Changing a nanobody's grip on MinC

The starting design was a 118-residue nanobody set against the septum site-determining protein MinC from Buchnera aphidicola, possibly just one domain of it. Nothing here was measured: every structure and every verdict on binding comes from computation.

Target sequence: MKDFEKKISQNYFLKTLILDYPIRSGQQIYSNNSDLVINNHVNYGAELISDGNVHIYGKVRGKVLAGVKGDKNSQIFCSNFNPELIAISGKYMLTDQIPKKFLGKSVNVTLRDDTLCIKLLK

Starting nanobody: QVQLVESGGGLVQPGGSLRLSCVDSRSMTPVLFANWYRQAPGKERELVAALILDRPPVYADSVKGRFTISRDNAKNTVYLQMRDLKPEDTAVYYCNLSTGVPLSDLPWGQGTQVTVSS

In silico complex, binder last:
């Protein structure tokens, strides 16, 4: 059996990376080839980067980047939405470009026809 | 431990140009993520530009069309080319960069002063 020779190049989608602590200013989390879940707040100056979806069950004030290798179907979910930057697959909005009605709210962010779409959850 | 150096700042007249550089002098390859921030006296630090893998760069609206972030792979250096400088661009400019390991600190350097004055 020669399966050990194939393990070197494995690049499969991995189990979701789940972190339960606050992400502090100056920290970067890169979830390579997996979804990312943060069960806490994300401070201004922190960066969440995922090849897949990003879920933040807390206040987000930092950067959130989903589908960074080009997955347009990746999404962002956030309980308290006040980000520095959001992006899906290279399309982005900075704080000043986000309609104020979504700030502080529970939201889902998707990419449709190369346009970021934000909608309220619940 | 990462040792970052920003350079290329200075005093320039409005409408002028500067190119800032950001390099880790000890080791760096490849640079996958990079940010330029700036902080004017009494203001909060703000994002100016970012490189994210091979995706199109991010720019703040206040600098879009005037600033260009780029990377020189051979030198592991990230640049910020600034054109048509305005007094409002006066600030200390900071960079950070990373090679995309799962958990990183993004250390700040000392920064480089840009002053735009007549």
């Amino acid at each position: 059996m020669k399966d050990f020779e194939k393990k070197i190049s494995q690049n499969y989608f991995l189990k979701t990376l789940i972190l339960d602590y606050p992400i502090r200013s100056g920290q970067q989390i890169y979830s390579n080839n997996s979804d990312l879940v943060i069960n806490n707040h994300v401070n201004y100056g922190a960066e969440l980067i995922s090849d897949g979806n990003v879920h933040i069950y807390g206040k987000v004030r930092g950067k959130v980047l989903a589908g960074v290798k080009g997955d347009k179907n990746s999404q962002i979910f956030c309980s308290n939405f006040n980000p520095e930057l959001i992006a899906i697959s290279g399309k982005y909005m900075l704080t000043d470009q986000i309609p104020k009605k979504f700030l502080g709210k529970s939201v889902n962010v998707t990419l449709r026809d190369d346009t970021l779409c934000i909608k309220l959850l619940k | 431990q990462v040792q970052l150096v920003e350079s290329g700042g200075g005093l320039v007249q409005p409408g002028g140009s500067l190119r800032l550089s950001c390099v880790d002098s000890r080791s760096m390859t490849p640079v996958l993520f990079a940010n330029w921030y700036r902080q004017a006296p009494g203001k909060e630090r703000e994002l100016v530009a970012a490189l994210i893998l091979d995706r199109p760069p991010v720019y703040a609206d206040s600098v879009k069309g005037r600033f260009t972030i780029s990377r020189d792979n051979a030198k592991n250096t990230v640049y910020l080319q600034m054109r048509d400088l305005k007094p409002e661009d006066t600030a200390v400019y900071y960079c950070n960069l990373s090679t995309g390991v799962p958990l990183s600190d993004l250390p700040w350097g000392q920064g480089t002063q840009v002053t735009v004055s007549s």

Numbering runs sequentially along each chain, without an antibody scheme. The binder's CDR3 loop lay along the target's G26 to Y30, paired backbone to backbone. Binder F33 rested against target Y30 and I49, while binder N35 and Y37 hydrogen-bonded to a polar patch of target E47, K63 and E84. CDR2 covered the target's L65, V68, L85 and Y92. A script chose mutations in the binder, and each step was compared with the incumbent, the best design up to then.

The first step changed V to H at position 58, Y to F at 59 and S to E at 104. The valine had touched target L85 and Y92, and the other two had made backbone hydrogen bonds to target Y92 and Q28, respectively. The combination was predicted to diminish binding sharply, and the nanobody could not be placed with confidence. Polar histidine may suit that greasy spot poorly, but no mutation was isolated.

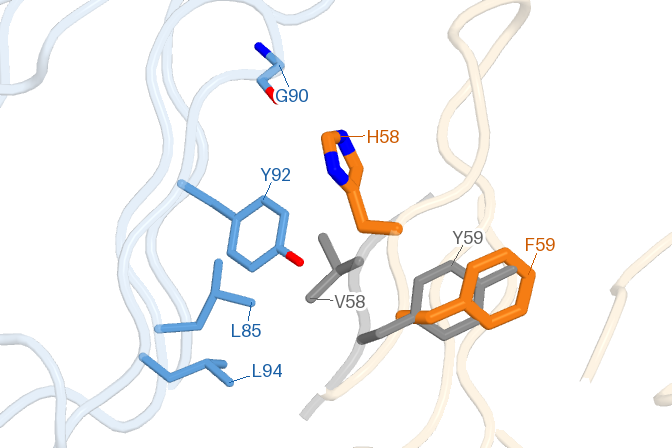
V to H at position 58 and Y to F at 59 near target L85 and Y92, with old side chains gray, new ones orange and target residues blue. Only one of the repeated predictions is pictured each time, with dashes for its possible hydrogen bonds; the discussion ignores those that don't recur across predictions.

Step 2 changed only V to I at position 58, against target L85 and Y92. The modelled interface improved, and this became the incumbent. Isoleucine kept the same partners, so its extra carbon probably filled the hydrophobic space better.

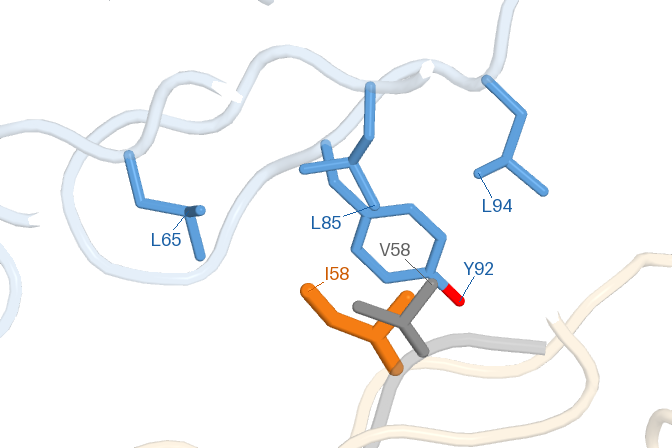
V to I at position 58, with target L65, L85, Y92 and L94.

Step 3 combined F to L at position 33, I to A at 58 and L to S at 106. These residues had touched target Y30 and I49, L85 and Y92, and G26 and Q28, respectively. The variant came out far behind in the prediction, with no reliable placement. Shrinking three hydrophobic side chains together may have removed too much buried surface.

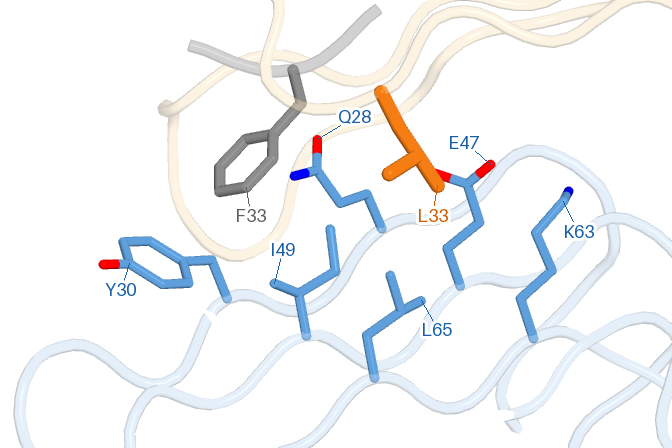
F to L at position 33, with target Y30, E47, I49 and K63.

In step 4 came G to L at position 100, which had grazed target Y30, and L to F at 106, which had lain against target Q28 and bonded to G26 through its backbone. The pair was computed to be strongly unfavorable. Its position on the target was uncertain, leaving no contacts to explain why.

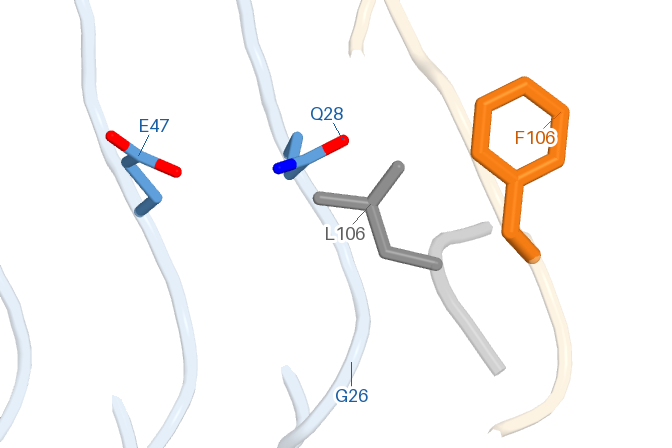
L to F at position 106, with target G26, Q28 and E47.

Step 5 made N to S at position 35, Y to W at 59 and S to H at 98. The old residues had hydrogen-bonded to target E47 and K63, Y92, and Q28, respectively. Predicted binding was much weaker. Serine reached E47 but not K63, and tryptophan kept the Y92 bond. Histidine settled against target Q28 and Y30, while binder L106 lost hold of G26 and Q28, suggesting that the larger ring displaced part of CDR3.

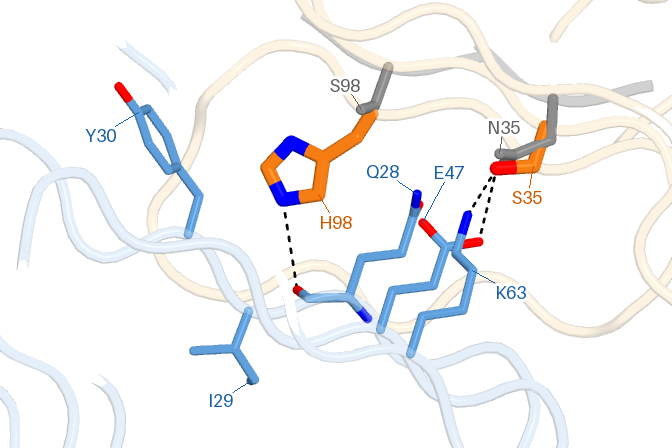
N to S at position 35 and S to H at 98, with target Q28, Y30, E47 and K63.

Step 6 paired L to F at position 103, beside target I29, with L to D at 106, beside target G26 and Q28. The modelled interface deteriorated severely, and no dependable arrangement emerged. Burying an aspartate's charge could be costly, though the phenylalanine may have contributed.

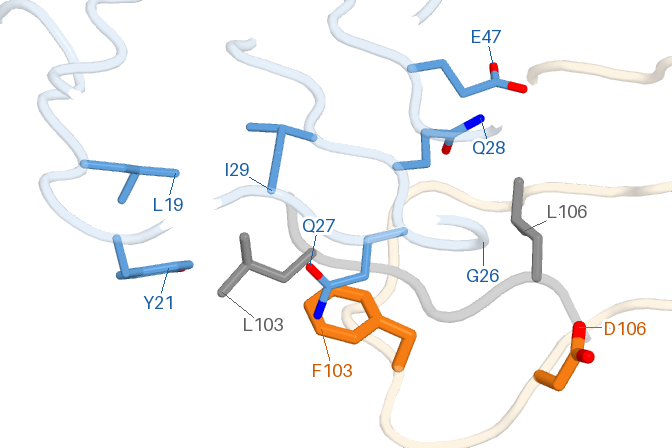
L to F at position 103 and L to D at 106, laid onto the incumbent's pose near target G26, Q28 and I29.

Step 7 changed I to L at position 52, which had touched target L65 and V68, and D to G at 54, which had no lasting partner. This variant was predicted to bind far more weakly and could not be docked convincingly. Altered branching or a looser backbone might have unsettled CDR2.

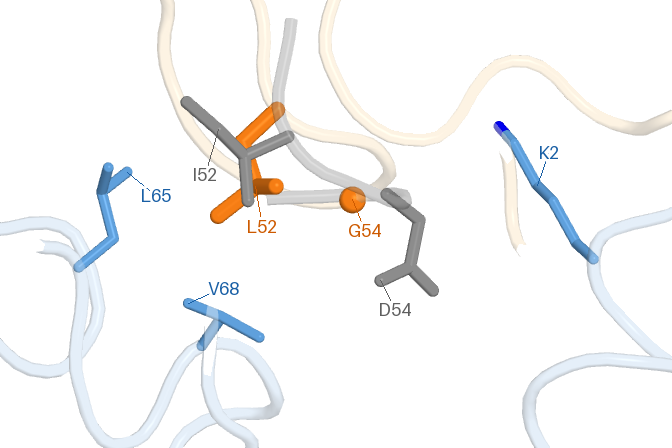
I to L at position 52 and D to G at 54, with target L65 and V68.

Step 8 brought N to S at position 35, L to Q at 53 and D to N at 54. The asparagine had bonded to target E47 and K63, the leucine had leaned on target V68 and K69, and the aspartate had been free. The prediction put it far behind, without a trustworthy pose. Two established contacts changed at once, so the cause remained open.

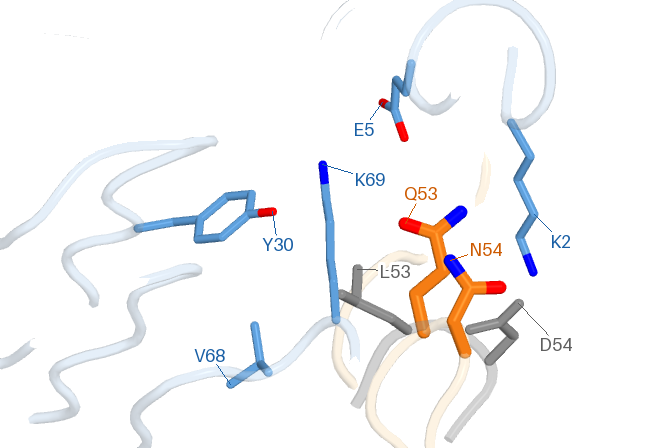
L to Q at position 53 and D to N at 54, laid onto the incumbent's pose near target V68 and K69.

In step 9, D to A at position 54, still without a partner, accompanied L to P at 103, next to target I29. The pair was predicted to diminish binding greatly. Alanine found no steady contact, proline only brushed target Q28 and I29, and binder P102 lost its backbone bond to target Y30. Proline's rigid ring probably disturbed the backbone pairing.

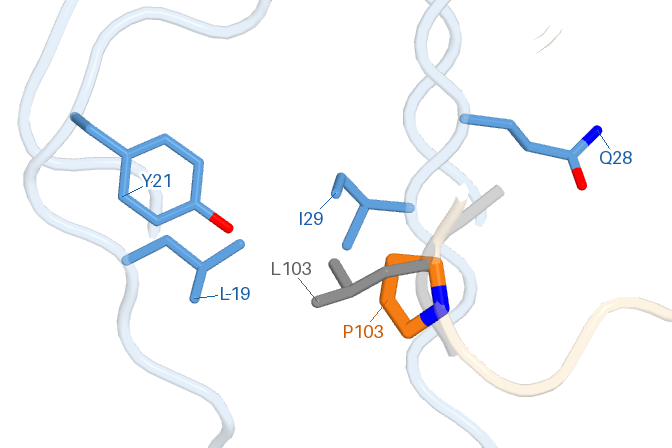
L to P at position 103, with target L19, Y21, Q28 and I29.

Step 10 changed L to V at position 32, D to R at 54 and L to S at 106. Only the last had held the target, at G26 and Q28. The set was computed to be highly unfavorable and yielded no credible complex. It shared the serine with step 3, which cast suspicion on that residue without isolating it.

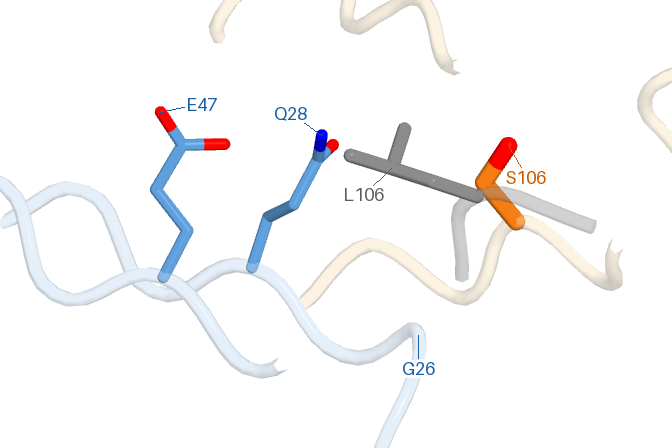
L to S at position 106, with target G26, Q28 and E47.

Step 11 tested R to W at position 55, which in the incumbent rested against target K69. Predicted binding was essentially unchanged, and the incumbent stayed. Tryptophan spread over target L65, V68, A87, S89 and G90 and bonded to the V68 backbone. However, binder I52, L53 and Y59 lost contacts with target V68, K69 and Y92, so gains and losses apparently cancelled.

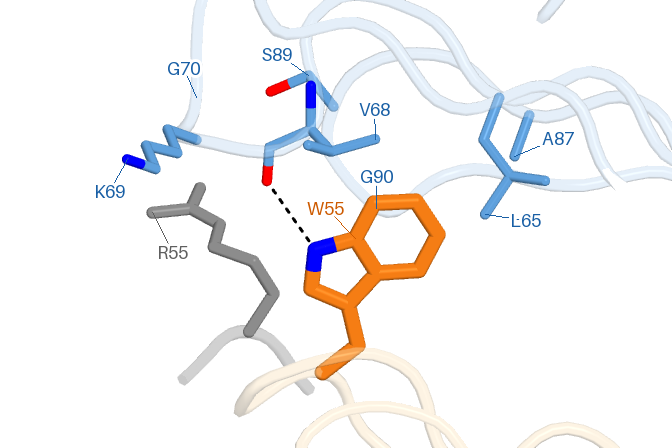
R to W at position 55, with target L65, V68, K69, A87, S89 and G90.

Step 12 combined I to V at position 58, G to Y at 100 and P to F at 102. The isoleucine had touched target L85 and Y92, the glycine had skimmed target Y30, and the proline had paired with that tyrosine's backbone. The modelled interface deteriorated drastically, leaving the pose unresolved. Reversing step 2 presumably cost something, and two new rings may have crowded CDR3.

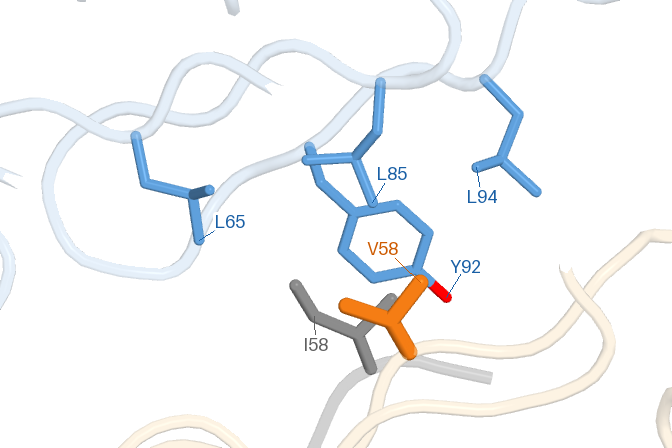
I to V at position 58, with target L65, L85, Y92 and L94.

Step 13 made T to S at position 29, which had no regular contact, R to W at 55, by target K69, and P to G at 102, paired with target Y30. The variant was predicted to bind more tightly and became the incumbent. Tryptophan sat as in step 11, and serine stayed free. Glycine kept the backbone bond, while binder V101 gained target Y30 and N32, and binder L103 gained Q27. Since tryptophan alone had been neutral, the gain seemed to need another mutation, plausibly the glycine letting CDR3 settle closer.

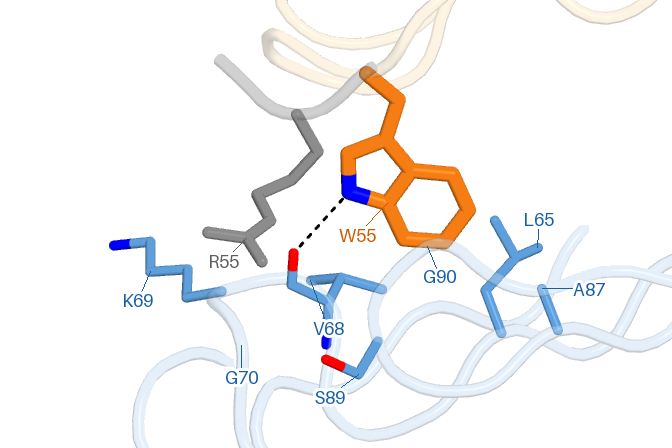
R to W at position 55, with target L65, V68, A87, S89 and G90.

Step 14 changed I to F at position 52, then touching target L65. It came out behind in the prediction. The ring also reached target E47, I49 and K63, but binder D105 lost its salt bridge to target R24 and its hold on Q27. A bulky ring entering the polar patch may have shifted the nanobody.

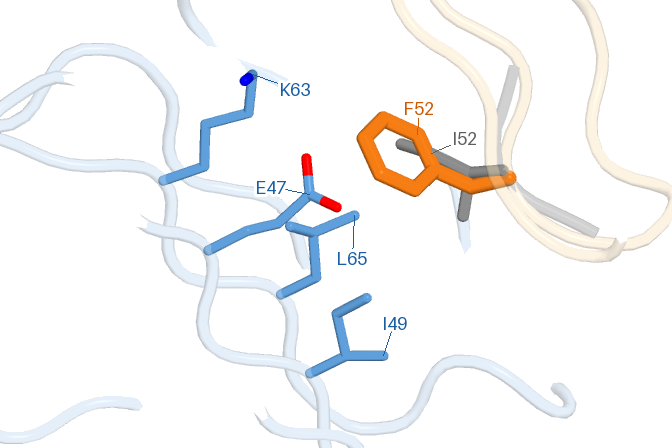
I to F at position 52, with target E47, I49, K63 and L65.

Step 15 joined F to L at position 33, L to I at 103 and S to G at 104. The old residues had met target Y30 and I49, Q27 and I29, and the Q28 backbone, respectively. The trio was computed to be unfavorable. Leucine kept only I49, isoleucine exchanged Q27 for target L19, and glycine preserved the backbone bond. Losing the ring's Y30 contact and binder D105's salt bridge may have outweighed the gains.

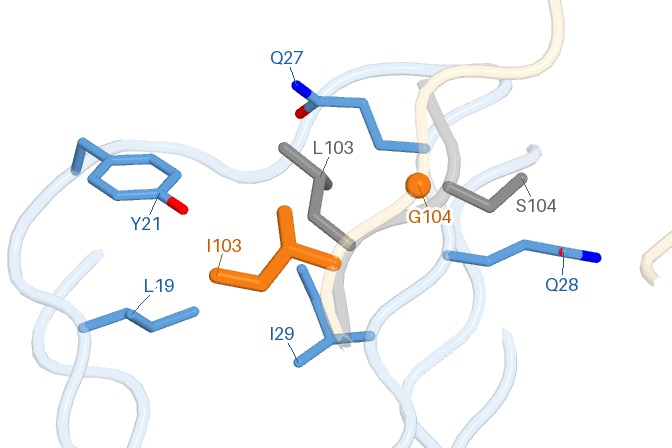
L to I at position 103 and S to G at 104, with target L19, Q27, Q28 and I29.

Step 16 tested I to A at position 58, against target L85 and Y92. Binding was predicted to be weaker. Alanine reached only Y92, and although binder L47 picked up L85, it probably did not make up for the missing bulk.

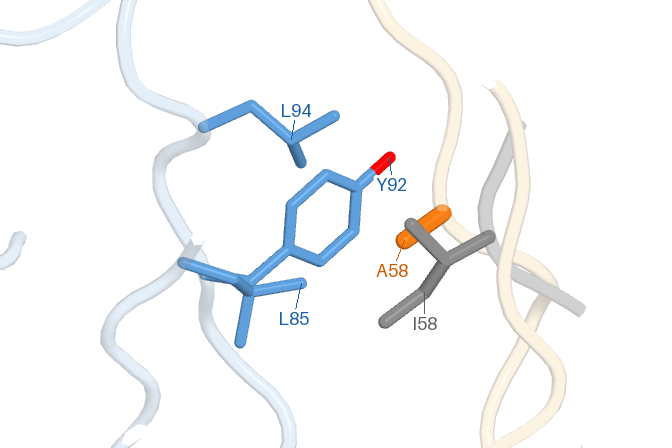
I to A at position 58, with target L85, Y92 and L94.

Step 17 combined I to A at position 58, by target L85 and Y92, with G to L at 100 and L to F at 106, which only grazed target Y30 and G26, respectively. Together they were predicted to boost binding, giving a new incumbent. Alanine again touched only Y92. Leucine covered target Y30 and I49, while phenylalanine lay against target Q28 and paired with the G26 backbone. As alanine alone had lost ground, the CDR3 pair likely supplied the gain. That pair had fared badly in step 4, so context mattered, perhaps the flexible glycine now at binder position 102.

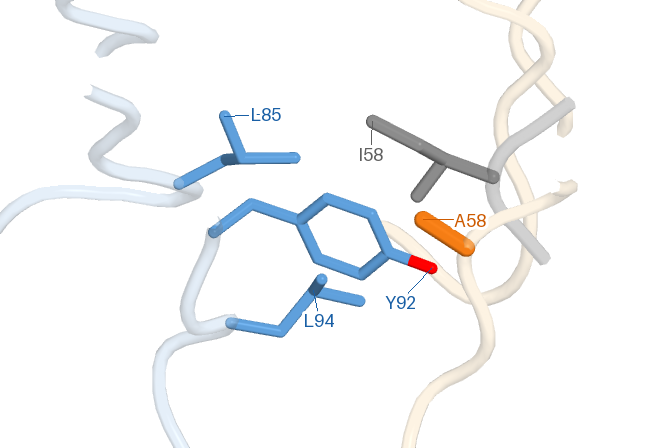
I to A at position 58, with target L85, Y92 and L94.

Step 18 made I to F at position 52, then against target L65 and L85, and L to I at 103, against target I29. The variant came out ahead in the prediction and took over as incumbent. Phenylalanine now met target I49, L65 and V68, away from the charged residues it had touched in step 14, and isoleucine added target L19. Both mutations had appeared in losing variants, so the changed surroundings may have accommodated them, but neither could be credited alone.

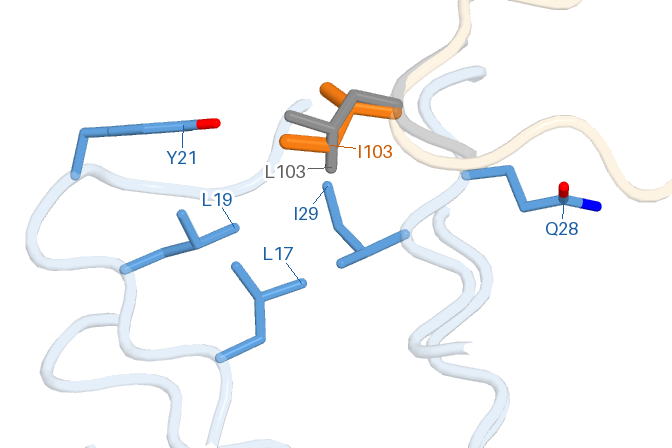
L to I at position 103, with target L17, L19, Y21 and I29.

That design was the best overall, predicted to bind far more tightly than the start, with a confidently modelled interface. It carried S29, F52, W55, A58, L100, G102, I103 and F106.

Final nanobody: QVQLVESGGGLVQPGGSLRLSCVDSRSMSPVLFANWYRQAPGKERELVAALFLDWPPAYADSVKGRFTISRDNAKNTVYLQMRDLKPEDTAVYYCNLSTLVGISDFPWGQGTQVTVSS

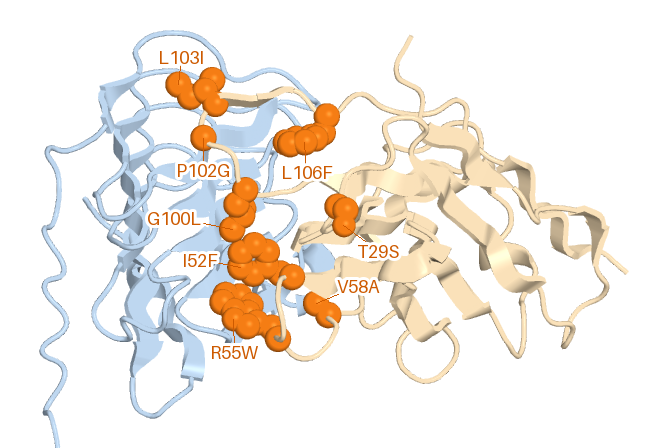
The final complex, with the target pale blue, the binder pale orange and side chains that differ from the start as orange spheres.

On this target, the predictions favor a CDR3 that pairs with the backbone of G26, Q28 and Y30 through binder positions 106, 104 and 102, with glycine suiting 102. Around that pairing they favor hydrophobic side chains: leucine at 100 over target Y30 and I49, isoleucine at 103 by L19 and I29, and phenylalanine at 106 against Q28. Binder N35, Y37 and S98 supply polar partners for the target's E47, K63, E84 and Q28, and binder D105 meets target R24. Aromatic rings at binder positions 33, 52 and 55 cover the surface around target I49, L65 and V68. Position 58 needs a nonpolar residue by target Y92, with isoleucine preferred in single comparisons and alanine tolerated in combination.

The predictions argue against proline at 103, small polar or charged residues at 106, and shrinking F33 or N35, although all these were seen only alongside other mutations. They also caution against judging a side chain out of context, since added contacts in one loop could cost contacts in another.